Biochemist: What is the starting design, and how does it sit on its target?

Structural biologist: It is a nanobody directed at a bacterial transketolase C-terminal domain-containing protein, possibly just one domain of it.

Target: MTEGPVPEEEYVIDFGKGDVKRAGKDVTLIAWGGMVAKSLAVADDLARENIDVEVVDPRTLVPLDRDLLIESVKKTEHVVIAQEAVRRGGVASDLASIIQEEAFDYLDAPIQIVAGKNTPIPYNKSLESSCIPQEEDIAAGVKRAVYADQPVEDLS

Starting nanobody: QVQLVESGGGSVQAGGSLRLSCAASGTTFRLIAAGWFRQAPGKEREGVAALRVGDGGKYYADSVKGRFTVSLDNAKNTVYLQMNSLKPEDTALYYCAALVRLLDESGRPKVKDYWGQGTQVTVSA

A model of the two together, with the target as the first chain:
């Protein structure tokens, strides 16, 4: 006999419907999985610096909620995509390609990608977490997107 | 180009099980996400289950949660839908869809959706 899902995990997903975790007007921060909580914390912190971050979780990628993403980009004109995986190992570049192709005319700055680091690190337990983007990495990405008229530093 | 070919459909009595497969093939590509959709006669197509490659996020329609399981064999580029405890309401044409990254004719990366032709599932009372 198989039981259904536990009620505490009752999360009904409409396929093709992304989720705006936090509304904002200055920058669209696309995040999923473990990056959502960090992105929300960053959004709260940056509100104190008068940067109003919209946090969007795309949820399904098949289908992708293209309308939600495009409408957010039209509003904010700046995009950051945060992922745990290294740049080559995740889908952030693929999402960036879609946004560039479908919303290019609305972008006021290049799309920023915040991704895991490829660098080998001598292990101790606290250093393992440093390969995954932290709040400060996400915040830096948001600031690069919003302040695009500044010289861009290489973040790889 | 990428092709998606579904298989595993058929007829089964209520309470039974079926396993659908969706094999993706073509020139060099990378699977980003995949999902299963269905359309019953006279109804709109609806999502059934989907997964993200990479982080393994999985999503299920409320009507199939606990009964259906989506999975991926990355080595074979094949997506599966295990359907247990089937009901007559599950009768539909089941489609596979995938989001893939490939190179266009000029060698630029593109991200495109592909759909299969569908496989029929019929569940008798």
């Amino acid at each position: 006999m198989t039981e259904g899902p536990v009620p505490e995990e009752e999360y009904v997903i409409d396929f093709g419907k992304g989720d705006v975790k936090r509304a904002g007007k200055d920058v669209t921060l696309i995040a999923w999985g473990g990056m959502v909580a960090k992105s929300l914390a960053v959004a709260d912190d940056l509100a104190r610096e008068n940067i109003d971050v919209e946090v969007v979780d795309p949820r399904t990628l098949v289908p992708l909620d293209r309308d939600l993403l495009i409408e957010s980009v039209k509003k904010t004109e700046h995009v950051v995509i945060a992922q745990e995986a290294v740049r080559r190992g995740g889908v952030a570049s693929d999402l960036a390609s879609i946004i560039q192709e479908e919303a290019f005319d609305y972008l006021d700055a290049p799309i920023q990608i915040v991704a895991g680091k490829n660098t080998p690190i001598p292990y101790n337990k606290s250093l393992e977490s440093s390969c995954i983007p932290q709040e400060e990495d996400i915040a830096a990405g948001v600031k690069r997107a919003v302040y695009a008229d500044q010289p861009v530093e290489d973040l790889s | 180009q990428v092709q998606l070919v579904e298989s595993g459909g058929g007829s089964v009595q209520a309470g039974g099980s079926l396993r659908l497969s969706c094999a993706a093939s073509g020139t060099t590509f990378r699977l980003i996400a995949a999902g299963w959709f269905r359309q019953a006669p006279g109804k709109e197509r609806e999502g059934v289950a989907a997964l993200r490659v990479g982080d393994g996020g999985k999503y299920y329609a409320d009507s199939v949660k606990g009964r259906f399981t989506v999975s991926l064999d990355n080595a074979k580029n094949t997506v599966y839908l295990q359907m247990n405890s089937l009901k007559p309401e599950d009768t539909a044409l089941y489609y596979c869809a995938a989001l893939v990254r490939l190179l266009d004719e000029s060698g630029r990366p593109k991200v495109k959706d592909y759909w299969g032709q569908g496989t029929q599932v019929t569940v008798s009372a």

Numbering runs sequentially along each chain, with no antibody scheme. Every structure and effect here is predicted, and none rests on binding measurements.

The binder's CDR2 and nearby framework cover target loops containing Phe15, Trp32 and Arg59 through Pro63. CDR1 and CDR3 reach the helix bearing target Val91 and Asp94. Salt bridges join binder Arg30 and Arg101 to target Asp94, and binder Asp113 to target Arg66.

Biochemist: What does Gly54→Val do in CDR2?

Structural biologist: The modelled interaction gets stronger. Glycine makes no lasting contact, whereas valine rests against target Gly90 and Val91, plausibly burying nonpolar surface. Binder Ala50 also reaches target Thr60, and binder Arg52 pairs with target Asp57. Binder Arg30 loses its salt bridge, and binder Tyr59 its hydrogen bond to the backbone of target Arg59. This mutant becomes the running best.

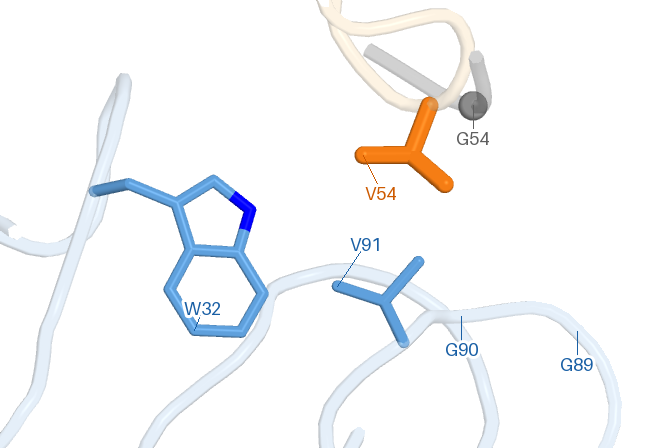
Gly54→Val beside target Trp32, Gly89, Gly90 and Val91, with the old residue in gray, the new in orange and the target's in blue. Here and below, any dashes link polar atoms that lie close in one sampled model; a bond that most other predictions lack is treated as absent in the text.

Biochemist: What about Arg52→Asp in CDR2 with Asp113→Asn in CDR3?

Structural biologist: Predicted affinity decreases sharply, and no reliable placement emerges. In the running best, binder Arg52 lies along target Trp32 and Leu61, hydrogen-bonds to the Arg59 backbone and pairs with Asp57. Aspartate is shorter and might repel that acid, while asparagine cannot keep the salt bridge to target Arg66. Either change could be responsible.

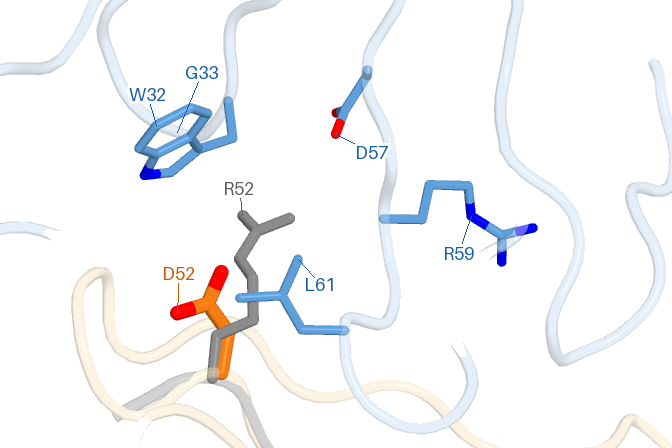
Arg52→Asp, laid onto the earlier pose, near target Trp32, Asp57, Arg59 and Leu61.

Biochemist: And Tyr59→Phe in CDR2 together with Ala98→Val in CDR3?

Structural biologist: This mutant is superior by the score, so both changes carry forward. Phenylalanine keeps tyrosine's contacts with target Phe15, Arg59 and Thr60, suggesting the hydroxyl is dispensable. Valine, like alanine, only grazes target Val62. Binder Arg30 gains a hydrogen bond to the backbone of target Arg88, while binder Asp113 loses its salt bridge. These contacts don't clearly explain the gain, and neither change can be credited alone.

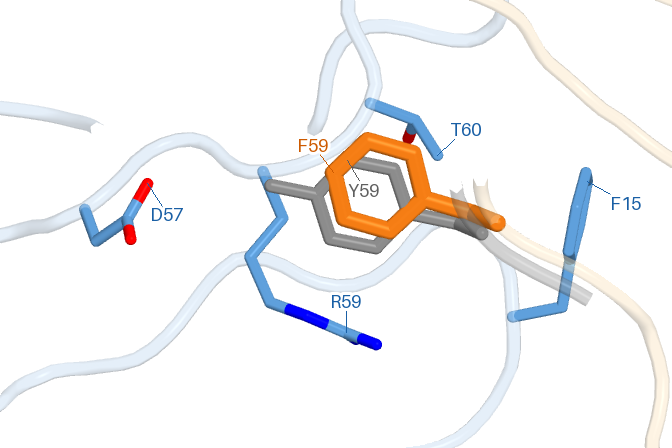
Tyr59→Phe beside target Phe15, Asp57, Arg59 and Thr60.

Biochemist: How does Ala97→Phe fare, at the base of CDR3?

Structural biologist: The modelled interface deteriorates badly, leaving the binding position uncertain. Alanine hardly meets target Val62, so little direct contact is at stake. A bulky ring may instead crowd the nanobody's own structure.

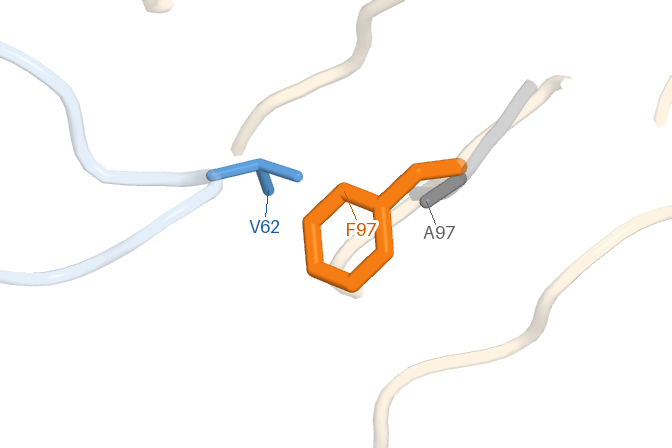
Ala97→Phe, laid onto the earlier pose, near target Val62.

Biochemist: What happens with Leu99→Lys, also in CDR3?

Structural biologist: It is expected to be a much weaker binder, with no dependable pose. Leucine just brushes target Leu61 and Val62. Lysine brings a different shape and a charge to that nonpolar patch, and either might be unwelcome.

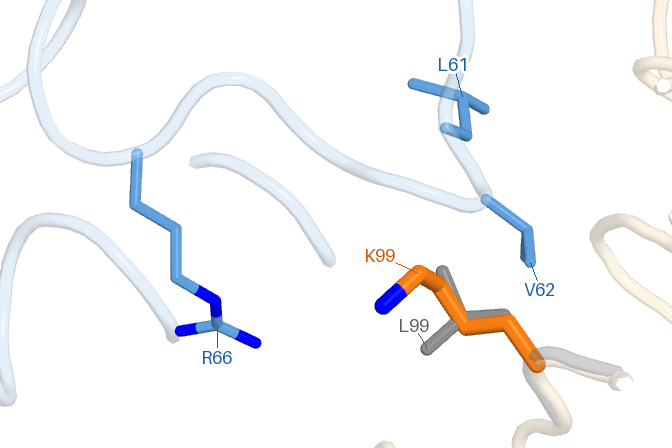
Leu99→Lys, laid onto the earlier pose, near target Leu61, Val62 and Arg66.

Biochemist: And Arg52→Val?

Structural biologist: The modelled interaction gets far weaker, and the nanobody has no convincing placement. This isolates position 52. Valine adds no negative charge, so the likely problem is losing arginine's reach to target Trp32 and Leu61 and its polar links to Asp57 and the Arg59 backbone.

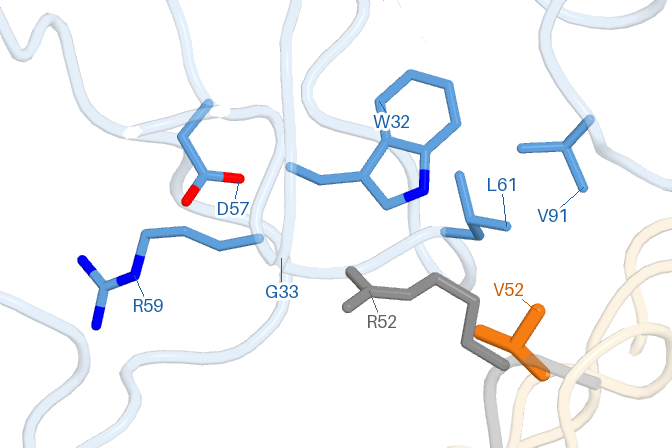
Arg52→Val among target Trp32, Asp57, Arg59 and Leu61.

Biochemist: What does Leu99→Ile do?

Structural biologist: By the score, it is greatly inferior to the running best. Isoleucine makes fuller contact with target Leu61 and Val62 than leucine does, but binder Phe59 loses touch with target Phe15. Branching near the backbone may shift the fit. With lysine also faring poorly, leucine's shape seems to matter beyond being nonpolar.

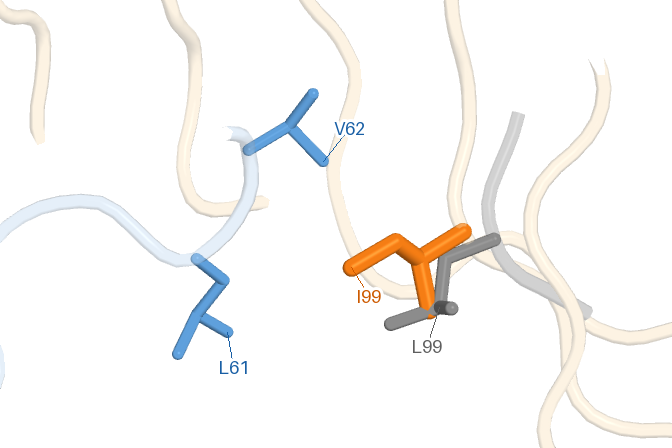
Leu99→Ile beside target Leu61 and Val62.

Biochemist: What about Arg30→Glu with Ala33→Tyr, both in CDR1?

Structural biologist: Predicted affinity decreases steeply, and the arrangement of the complex becomes unclear. Binder Arg30 donates hydrogen bonds to the backbone of target Arg88 and Gly89, which glutamate's side chain cannot do. Binder Ala33 nestles against target Leu61 and Val62, where tyrosine may not fit. The two effects cannot be separated.

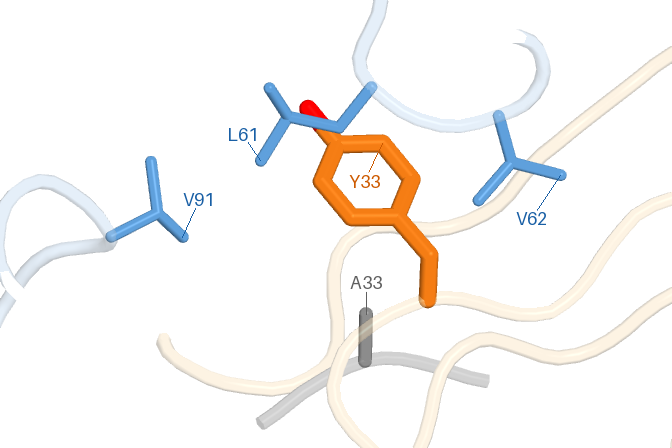
Ala33→Tyr near target Leu61, Val62 and Val91.

Biochemist: And Ala34→Ser in CDR1 with Arg52→Ala?

Structural biologist: This mutant is expected to be a far weaker binder, without a trustworthy pose. Binder Ala34 only skims target Val62, while alanine at 52 removes arginine's long side chain and charged tip. Given the valine result, that loss could suffice, leaving serine's effect unknown.

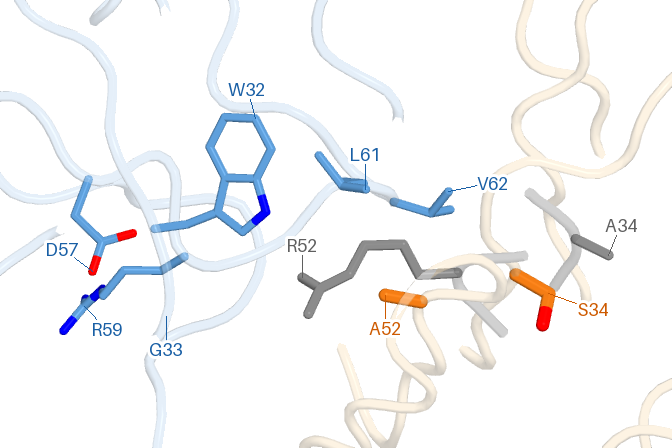
Arg52→Ala and Ala34→Ser near target Trp32, Asp57, Arg59, Leu61 and Val62.

Biochemist: How does Arg101→Ile in CDR3 turn out?

Structural biologist: The modelled interface deteriorates severely, and no placement is well supported. Binder Arg101 forms a salt bridge with target Asp94 and a hydrogen bond to the Gly90 backbone. Isoleucine's side chain offers neither, probably leaving that acid short of a partner.

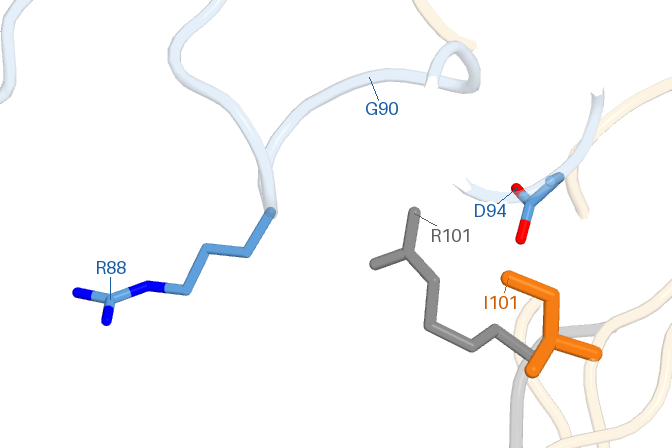
Arg101→Ile near target Arg88, Gly90 and Asp94.

Biochemist: What does Ala50→Ser do in CDR2?

Structural biologist: Predicted affinity increases, making this the running best. Serine keeps alanine's contacts with target Phe15 and Thr60 and adds a hydrogen bond to the Val62 backbone. A hydroxyl that finds a partner while adding little bulk is the likely benefit. Binder Val54 loses contact with target Gly90 but stays on Val91.

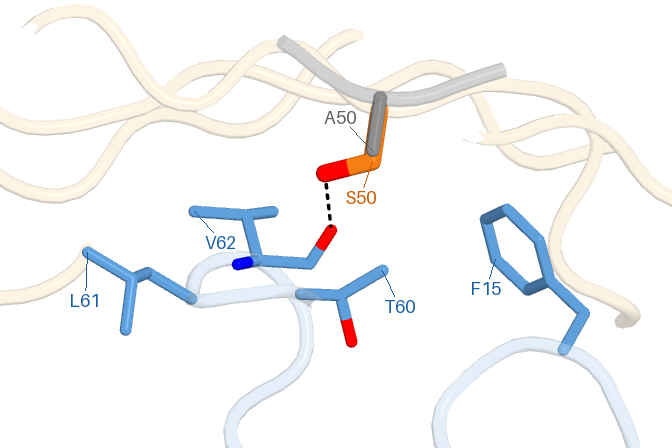
Ala50→Ser beside target Phe15, Thr60, Leu61 and Val62.

Biochemist: And Phe59→Arg in the binder?

Structural biologist: The modelled interaction gets much weaker, with the pose left unresolved. The binder's ring lies against target Phe15, Arg59 and Thr60. Arginine gives up that aromatic surface and could also bring a positive charge close to the target's own Arg59.

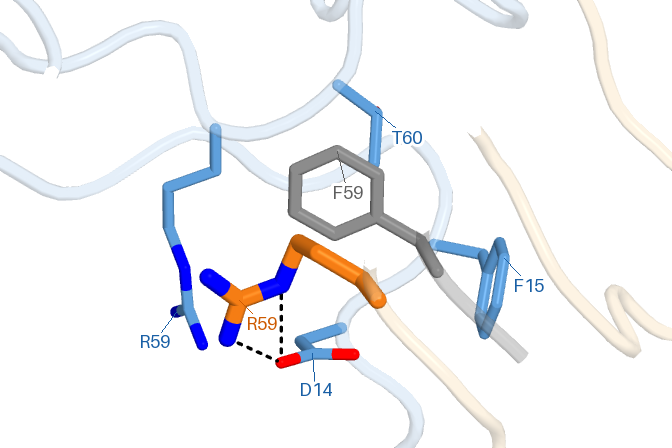
Binder Phe59→Arg near target Asp14, Phe15, Arg59 and Thr60.

Biochemist: What about Ala33→His?

Structural biologist: It is far inferior by the score and cannot be placed reliably. Alanine's methyl group fits against target Leu61 and Val62, where a larger, polar ring probably lacks room. That agrees with the tyrosine mutant, and here position 33 changes alone.

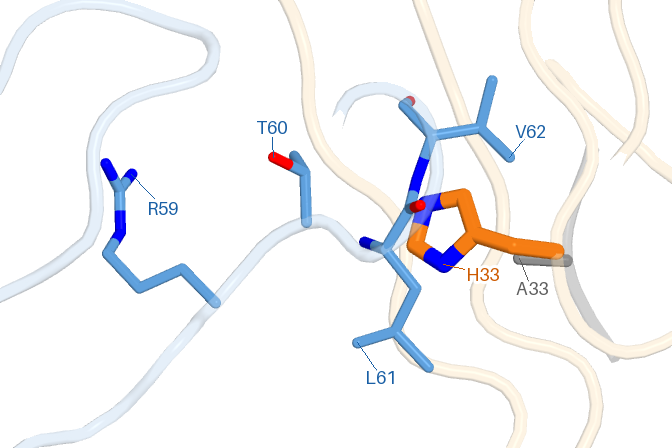
Ala33→His, laid onto the earlier pose, near target Thr60, Leu61 and Val62.

Biochemist: And Arg52→Glu with Val54→Asn?

Structural biologist: Predicted affinity decreases greatly, and no credible pose appears. Glutamate cannot donate arginine's hydrogen bond to the backbone of target Arg59, and offers less surface to Trp32 and Leu61. Asparagine puts a polar group where valine meets target Val91. Losing arginine may be enough, so asparagine's share is unclear.

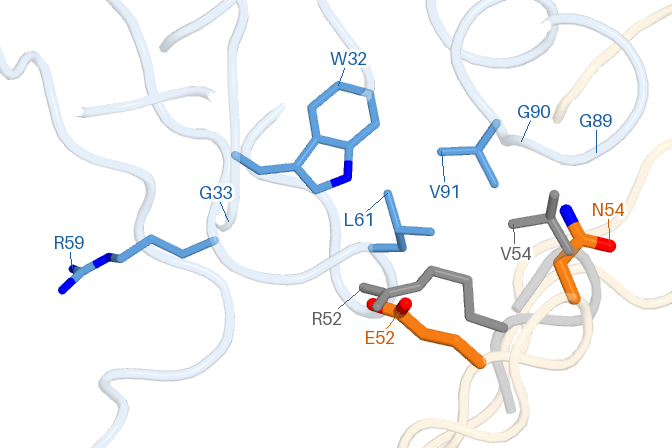
Arg52→Glu and Val54→Asn near target Trp32, Arg59, Leu61 and Val91.

Biochemist: What happens with Phe59→Val?

Structural biologist: The modelled interface deteriorates markedly. Valine still touches target Phe15 and Thr60 but no longer reaches target Arg59. Binder Arg52 also leaves target Trp32, and binder Arg30 loses a hydrogen bond to the backbone of target Gly90. Taken with the arginine mutant, this suggests the site needs a broad aromatic ring.

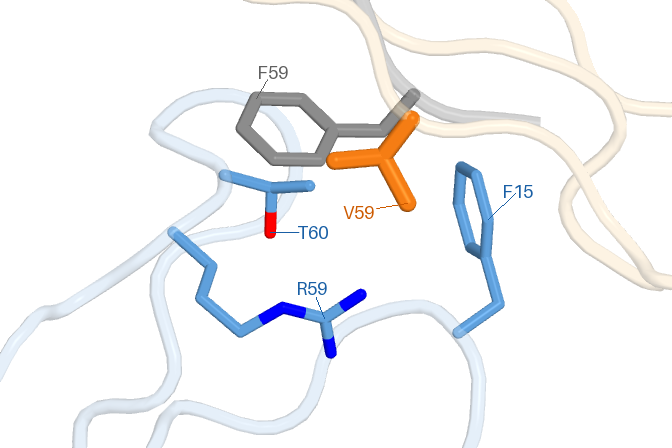
Binder Phe59→Val beside target Phe15, Arg59 and Thr60.

Biochemist: Which design comes out best overall?

Structural biologist: The one carrying Gly54→Val, Tyr59→Phe, Ala98→Val and Ala50→Ser. It is expected to be a much stronger binder than the starting design, and its interface is predicted with confidence.

Its sequence is: QVQLVESGGGSVQAGGSLRLSCAASGTTFRLIAAGWFRQAPGKEREGVASLRVVDGGKFYADSVKGRFTVSLDNAKNTVYLQMNSLKPEDTALYYCAVLVRLLDESGRPKVKDYWGQGTQVTVSA

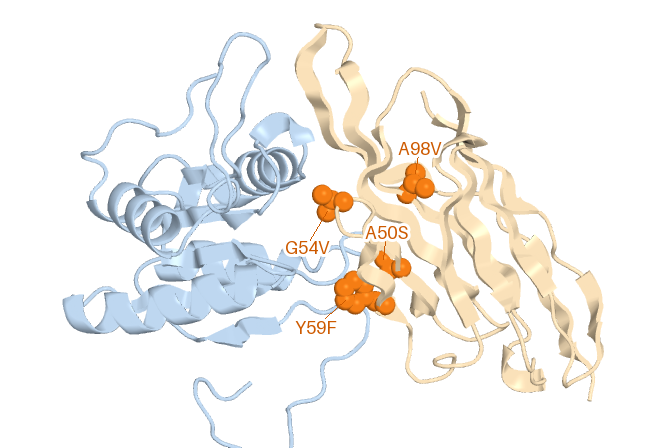
The final complex, with the target pale blue, the binder pale orange and side chains that differ from the start as orange spheres.

Biochemist: So what does this target want from a binder?

Structural biologist: Along the target's loop from Arg59 to Pro63, the predictions favor an aromatic ring at binder position 59, also covering target Phe15, and a small hydrogen-bonding serine at 50. They favor arginine at 52, spanning target Trp32 and Leu61 and bonding to the Arg59 backbone, and compact alanine at 33. Framework Phe37 covers target Val62 and Pro63.

Toward the helix, they favor valine at 54 against target Val91 and arginine at 101 paired with target Asp94. The best design also has binder Arg30 bonding to the target's Gly89 and Gly90 backbone, binder Ile32 and Val111 against that helix, and binder Asp113 again paired with target Arg66, though none of these is changed alone.

The predictions argue against replacing binder Arg52 or Arg101, removing the ring at 59, adding bulk at 33 or 97, and exchanging Leu99, even for a residue as similar as isoleucine.